Interface edits in a minibinder against a Vigna FAS1 domain-containing protein

The target was a FAS1 domain-containing protein from Vigna, or possibly one domain of it.

Target sequence: MVDPTSSTPSPPTQQINNNFDGLIGATYFGALISILSSDNGTVPPFSATIFLPRDPALDRPVPDPLLLPYHVVPQRLSFSDLLLLSRRARLPTLLTGKTISVTDNSPANFSIDHIPLIHPDLLSTPYLAVHGIQSFLNYSSDSG

The site comprised a largely hydrophobic helical surface (F29, I33, L36), a neighbouring strand surface (L123, T125, L128) and loops bearing V43, L58 and the acidic D39 and D59. The binder was a 68-residue, three-helix protein.

Starting design: SDEMIREIFRELFAKLSDEEFQEWIRPYEKDSDRMLAATKDPARKKRMERVFEIFREVIVEEARKRAQ

Structure prediction before any mutation:
């Protein structure tokens, strides 16, 4: 009768989970729709990685349209691919001249521009990898 | 492209249980209305309308698959 406390293993938000459930999907839905609704400068025609920020307020527009292309890398990078990157590796984005930096490449604490990756492999197609991140990235504070 | 967007939505739904799928489709009309109302740029609004149209089409497609 040792481990009755294991009956609720999912409460911690730090649980890395490749599953895309309805509640988690609703959290990222607004950002996903906003990126897909951008003009051709934000959604590449071929291969991409999208870092979707958590947005608990689905009724708000994305505040800065230049912010959206900063969340898109024109290369498909699954979580497995991301883990192969070195710390301080820089990824090009669809915001011309701006890159994001891998600031922690450990599997349990992966982060870009110091923003944790909380839902790796949220969506995956042959052309697209989508990961959930804790908050919006900010191209103005690009730390290089 | 429209086909890339369809594939994204197909992958989204493919990962969902039947219960999760129903949860996704239940509020989407309210969510689409709110997001469209908040979008001021006419060109962006038109693109968003197209994205939601594709989303609706993939919902019907997925519902048919699950009924089989």
């Amino acid at each position: 009768m040792v481990d009755p406390t294991s009956s609720t293993p999912s409460p911690p938000t730090q649980q890395i989970n490749n599953n895309f459930d309805g509640l988690i999907g609703a959290t990222y839905f607004g950002a996903l729709i906003s990126i897909l609704s951008s003009d051709n400068g934000t959604v590449p025609p071929f291969s991409a990685t999208i870092f979707l920020p958590r947005d608990p307020a689905l009724d708000r527009p994305v505040p800065d349209p230049l912010l959206l292309p900063y969340h898109v890398v024109p290369q498909r990078l699954s979580f497995s691919d991301l883990l192969l990157l070195s710390r301080r590796a820089r990824l090009p984005t669809l915001l011309t001249g701006k890159t994001i930096s891998v600031t922690d490449n450990s599997p349990a604490n992966f982060s870009i521009d110091h923003i944790p990756l909380i839902h790796p492999d949220l969506l995956s197609t042959p052309y697209l990898a989508v990961h959930g991140i804790q908050s919006f990235l900010n191209y103005s504070s690009d730390s290089g | 492209s429209d086909e890339m967007i369809r594939e994204i939505f197909r992958e989204l739904f493919a990962k969902l249980s039947d219960e999760e799928f129903q949860e996704w489709i239940r509020p989407y009309e309210k969510d689409s209305d709110r997001m469209l109302a908040a979008t001021k740029d006419p060109a962006r609004k038109k693109r968003m309308e197209r994205v939601f149209e594709i989303f609706r089409e993939v919902i019907v497609e997925e519902a048919r698959k699950r009924a089989q």

All structures and binding effects described here were inferred by computation rather than observed. Each round edited the reference, meaning the best design up to that point. Edits always refer to binder residues.

In round 1, M35T with F55Y weakened predicted affinity. Binder M35, in helix 2, had packed against target G30 and I33, whereas the shorter threonine only grazed target L58. In helix 3, Y55 kept the contact with target F29. Lost hydrophobic cover was a plausible cause, and a new salt bridge between binder R47 and target D39 did not compensate.

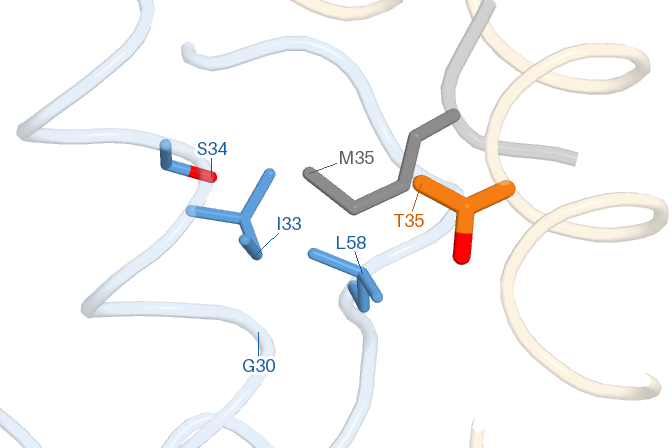
M35T near target G30, I33, S34 and L58, with the old side chain gray, the new one orange and target residues blue. The close-ups each come from a single predicted structure, whose polar contacts are dashed; the text follows the consensus of the predictions, so the two can differ.

In round 2, the effect of M4E and W24P was a reduction in modelled binding. In helix 1, glutamate nearly lost the methionine's contact with target V43, a nonpolar partner ill suited to a charge. In helix 2, proline exchanged the tryptophan's packing on target G25 and F29 for target F20, while binder Y28 gained contact with target G25.

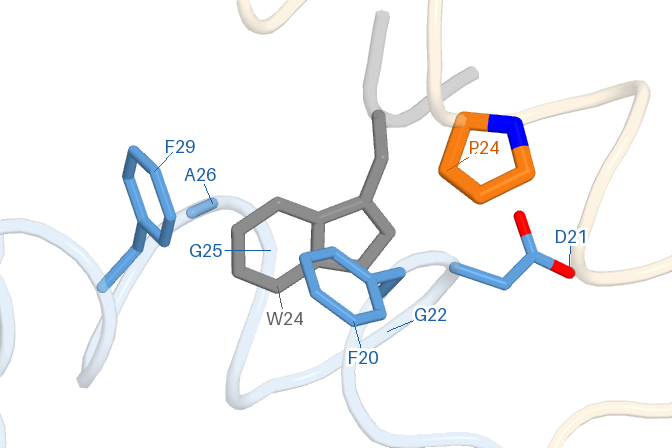
W24P near target F20, G25, A26 and F29.

Round 3 assessed K15W with M35H, and computed binding was weaker than that of the reference. Position 15, in helix 1, went from brushing target residues 121–124 to brushing only S124. H35 held no steady contact, so a second, more polar replacement for methionine had left target G30 and I33 without this partner.

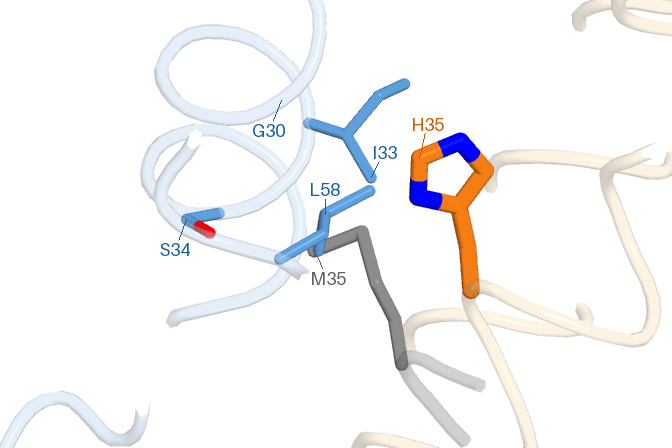
M35H near target G30, I33, S34 and L58.

In round 4, W24P, D31K and R44E left predicted affinity about the same, and the reference was kept. P24 had no steady contact, and E44, in helix 3, lost the arginine's hydrogen bonds to target S38 and the S34 backbone. However, the pose shifted: K31 packed on target A26 and F29, where aspartate had only skimmed F29 and L58, and binder I8 and E11 reached target L123. Gains may have offset losses.

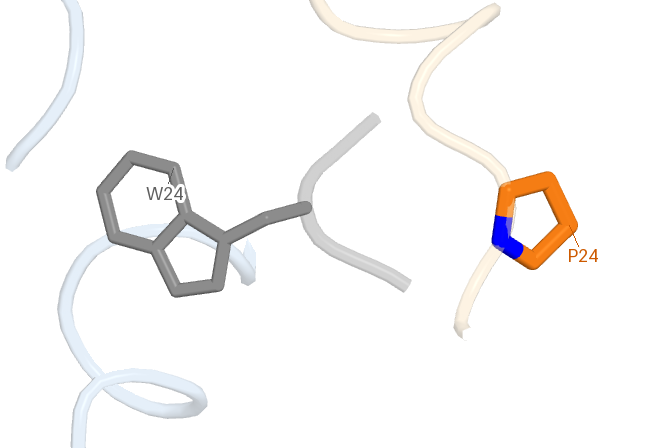
W24P, with the old binder laid onto the new pose and no target residue close enough to draw.

In round 5, I8K and L12M brought a large reduction in expected binding. In helix 1, I8 had rested on target L128 and L12 on target L123. The variant could not be placed with confidence, so its contacts were unknown. Burying a lysine charge among leucines would probably be costly.

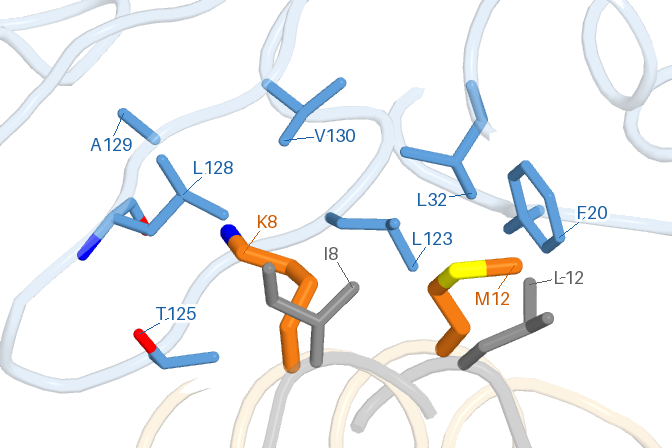
I8K and L12M laid onto the earlier design's pose, near target L32, L123, T125 and L128.

Round 6 examined I8K with F55Y, and modelled binding was far weaker, again without a reliable pose. F55Y had preserved both a pose and its contact with target F29 in round 1. Suspicion therefore fell on the shared I8K, although it was never tested alone.

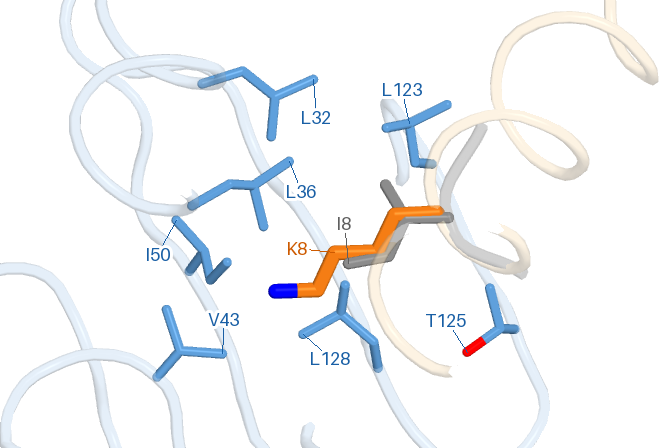
I8K laid onto the earlier design's pose, near target L32, L36, L123 and L128.

In round 7, I5L and R47Y greatly weakened predicted affinity. L5, in helix 1, still touched target L36. Y47, in helix 3, still packed on target S37 and D39 but lacked the arginine's hydrogen bond to the S37 backbone. Removing a positive charge beside D39 may also have mattered, though these modest contact changes did not explain so large a drop.

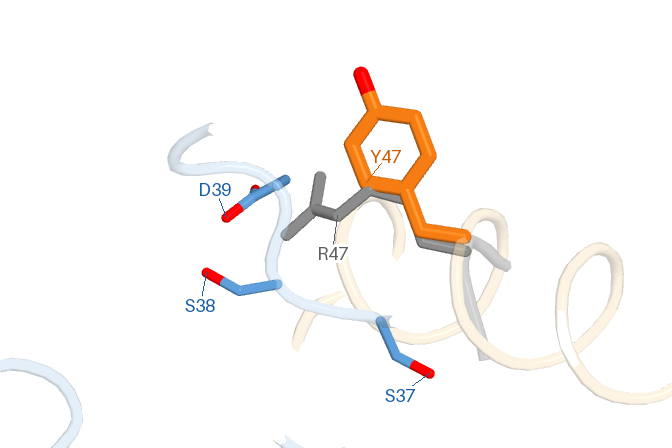
R47Y near target S37, S38 and D39.

In round 8, the computed effect of M4W and M48Y was a reduction in binding. Both aromatics added partners: position 4 reached target L36 as well as V43, and position 48, in helix 3, reached target I33 as well as S37. However, binder D41 now lay near target D39. Repulsion between these acids, or a poorer fit of the rigid rings, could have outweighed the extra packing.

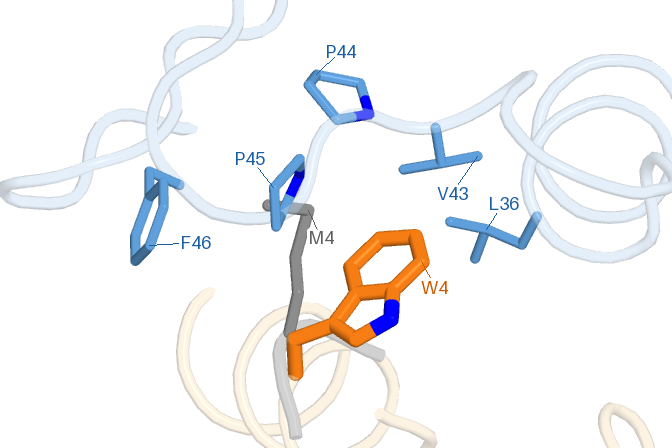
M4W near target L36, V43, P44 and P45.

Round 9 concerned F9I with R47M, whose predicted binding fell below that of the reference. Binder F9, in helix 1, had spanned target I33 and L36, but the smaller isoleucine held neither. M47 kept its packing on target S37 while losing the hydrogen bond and the D39 contact. New contacts, from binder E23 to target G22 and binder F55 to target I33, apparently fell short of replacing these.

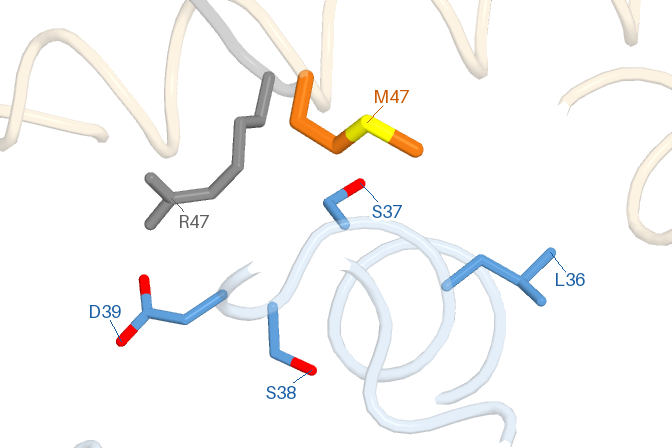
R47M near target L36, S37, S38 and D39.

In round 10, W24T and D31N improved predicted affinity, and both were carried into a new reference. T24 gave up the tryptophan's packing on target G25 and F29, while N31 settled against target L58. Binder E20 gained target F20, and binder L12 lost target L123. The contacts offered no clear explanation, although removing a negative charge near a hydrophobic surface and target D59 may have helped.

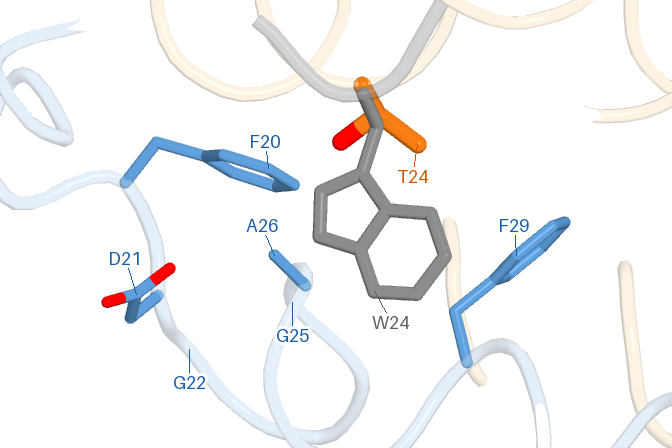
W24T near target F20, G25, A26 and F29.

In round 11, the effect of R34F and F52I on modelled binding was a steep decline. Binder R34, in helix 2, had formed a salt bridge with target D59, whereas phenylalanine made no steady contact. In helix 3, I52 kept target I33 but lost F29, and the pose shifted. An ion pair and an aromatic contact disappeared together, so their contributions could not be separated.

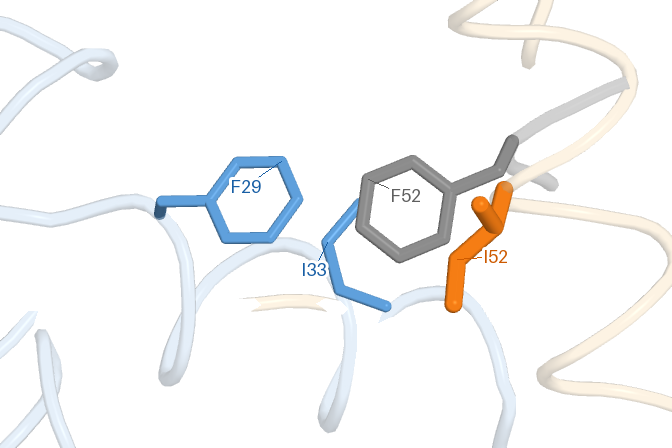
F52I near target F29 and I33.

Round 12 tested D2E, T24W and P27A, and computed binding was stronger, so this variant became the reference. None of the three replaced residues had held a steady contact, nor did E2. The restored W24 packed on target G25, Y28, F29 and L32 and hydrogen-bonded to the G25 backbone. A27 met target F29, as did binder Y28 and N31. Removing the proline may have let helix 2 seat the tryptophan better, but no variant isolated this.

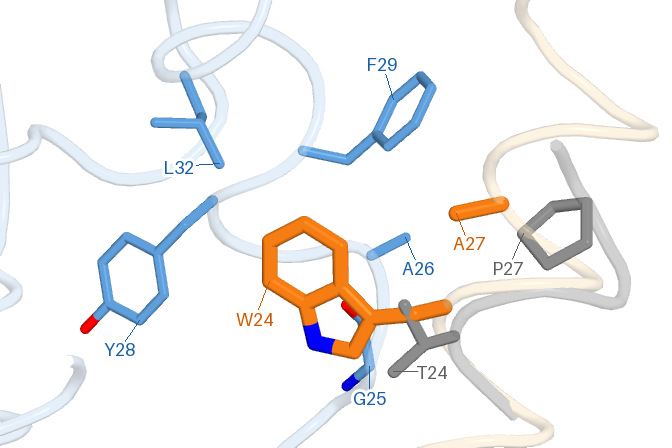
T24W and P27A near target G25, Y28, F29 and L32, with the old binder laid onto the new pose.

In round 13, E20K and R34Y sharply lowered predicted affinity. Binder E20, in helix 2, had packed on target L23, while lysine only grazed target I24. Y34 lost the salt bridge to target D59, and the pose shifted. Both aromatic replacements of R34 had thus accompanied large losses, suggesting that its charge helped position the binder.

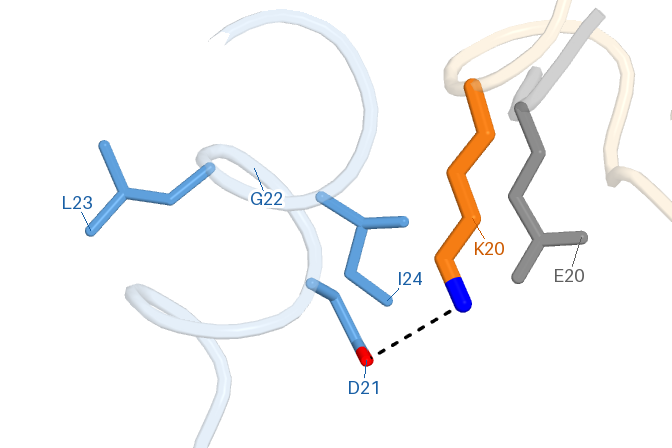
E20K near target D21, G22, L23 and I24.

In round 14, the expected effect of Y28F and N31S was an improvement in binding, and both edits joined the reference. Both helix 2 positions still packed on target F29. Binder R47 gained target S38, and binder M48 lost target I33. Dropping a hydroxyl and shrinking a polar side chain may have suited the nonpolar ring of F29, though the contacts changed too little to confirm it.

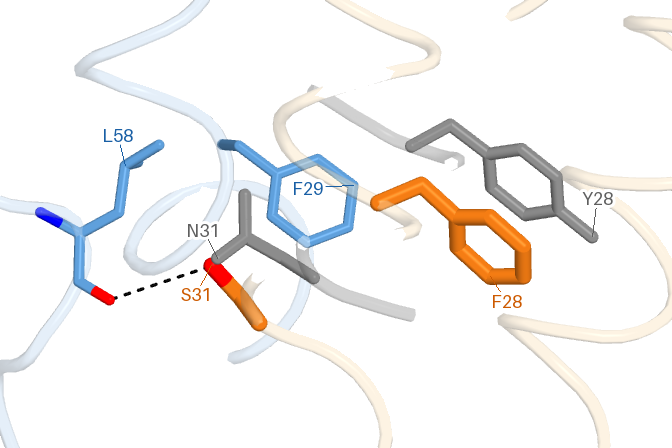
N31S and Y28F near target F29 and L58.

Round 15 assessed T39I with V51D, and modelled binding was much weaker, with no dependable pose. Binder T39, in a loop, had scarcely touched target V62, whereas V51, in helix 3, had packed on target I33 and L36. A carboxylate against these hydrophobic residues was the likelier problem.

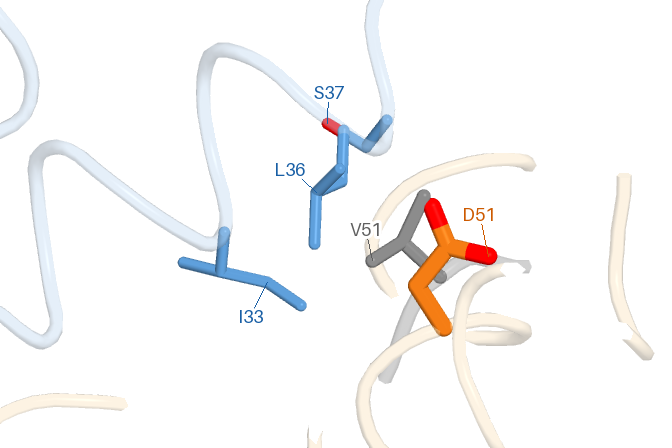
V51D near target I33, L36 and S37.

In round 16, K15F and V51I strongly reduced predicted affinity. In the reference, binder K15 hydrogen-bonded to the backbone of target D121 and L122, which a phenylalanine side chain cannot do. I51 touched target S37 in place of I33 and L36, and binder I5 and F9 lost target L36 and I33, respectively. Even one extra carbon at position 51 may have disturbed this patch.

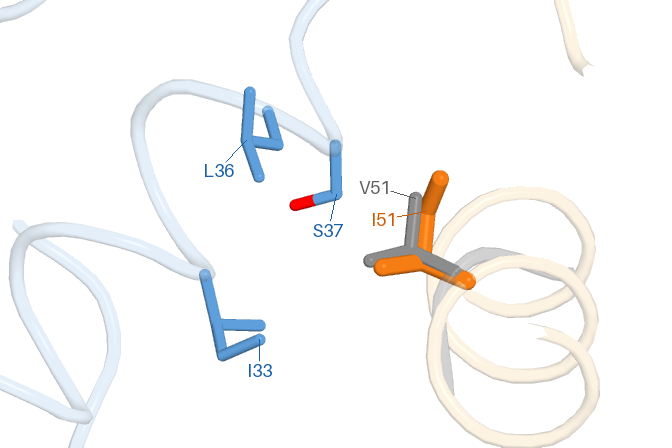
V51I near target I33, L36 and S37.

The best design overall came from round 14. It differed from the start by D2E, P27A, Y28F and D31S, had a confidently modelled interface and was predicted to bind far better.

Final design: SEEMIREIFRELFAKLSDEEFQEWIRAFEKSSDRMLAATKDPARKKRMERVFEIFREVIVEEARKRAQ

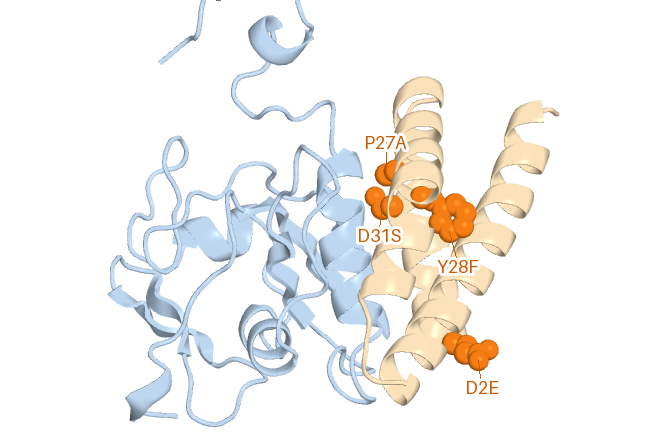
The final complex, with the target pale blue, the binder pale orange and side chains differing from the start as orange spheres.

Because edits came in groups, preferences at single positions remained inferences. The predictions favored close hydrophobic cover of target F29, I33 and L36, supplied by binder I5, F9, M35, V51, F52 and F55. Around target F29, they favored aromatics at binder positions 24 and 28 with small residues at 27 and 31, although W24 was not indispensable. Binder M4 and I8 extended the nonpolar surface to target V43 and to L123 and L128, respectively. At the rim, long basic side chains were preferred: binder R34 beside target D59, R47 at target S37–D39 and K15 at the target D121–L122 backbone. The predictions argued against charges at binder positions 4, 8 and 51, smaller side chains at 9 and 52, polar replacements at 35, added bulk at 4, 48 and 51, and aromatics in place of those three basic residues.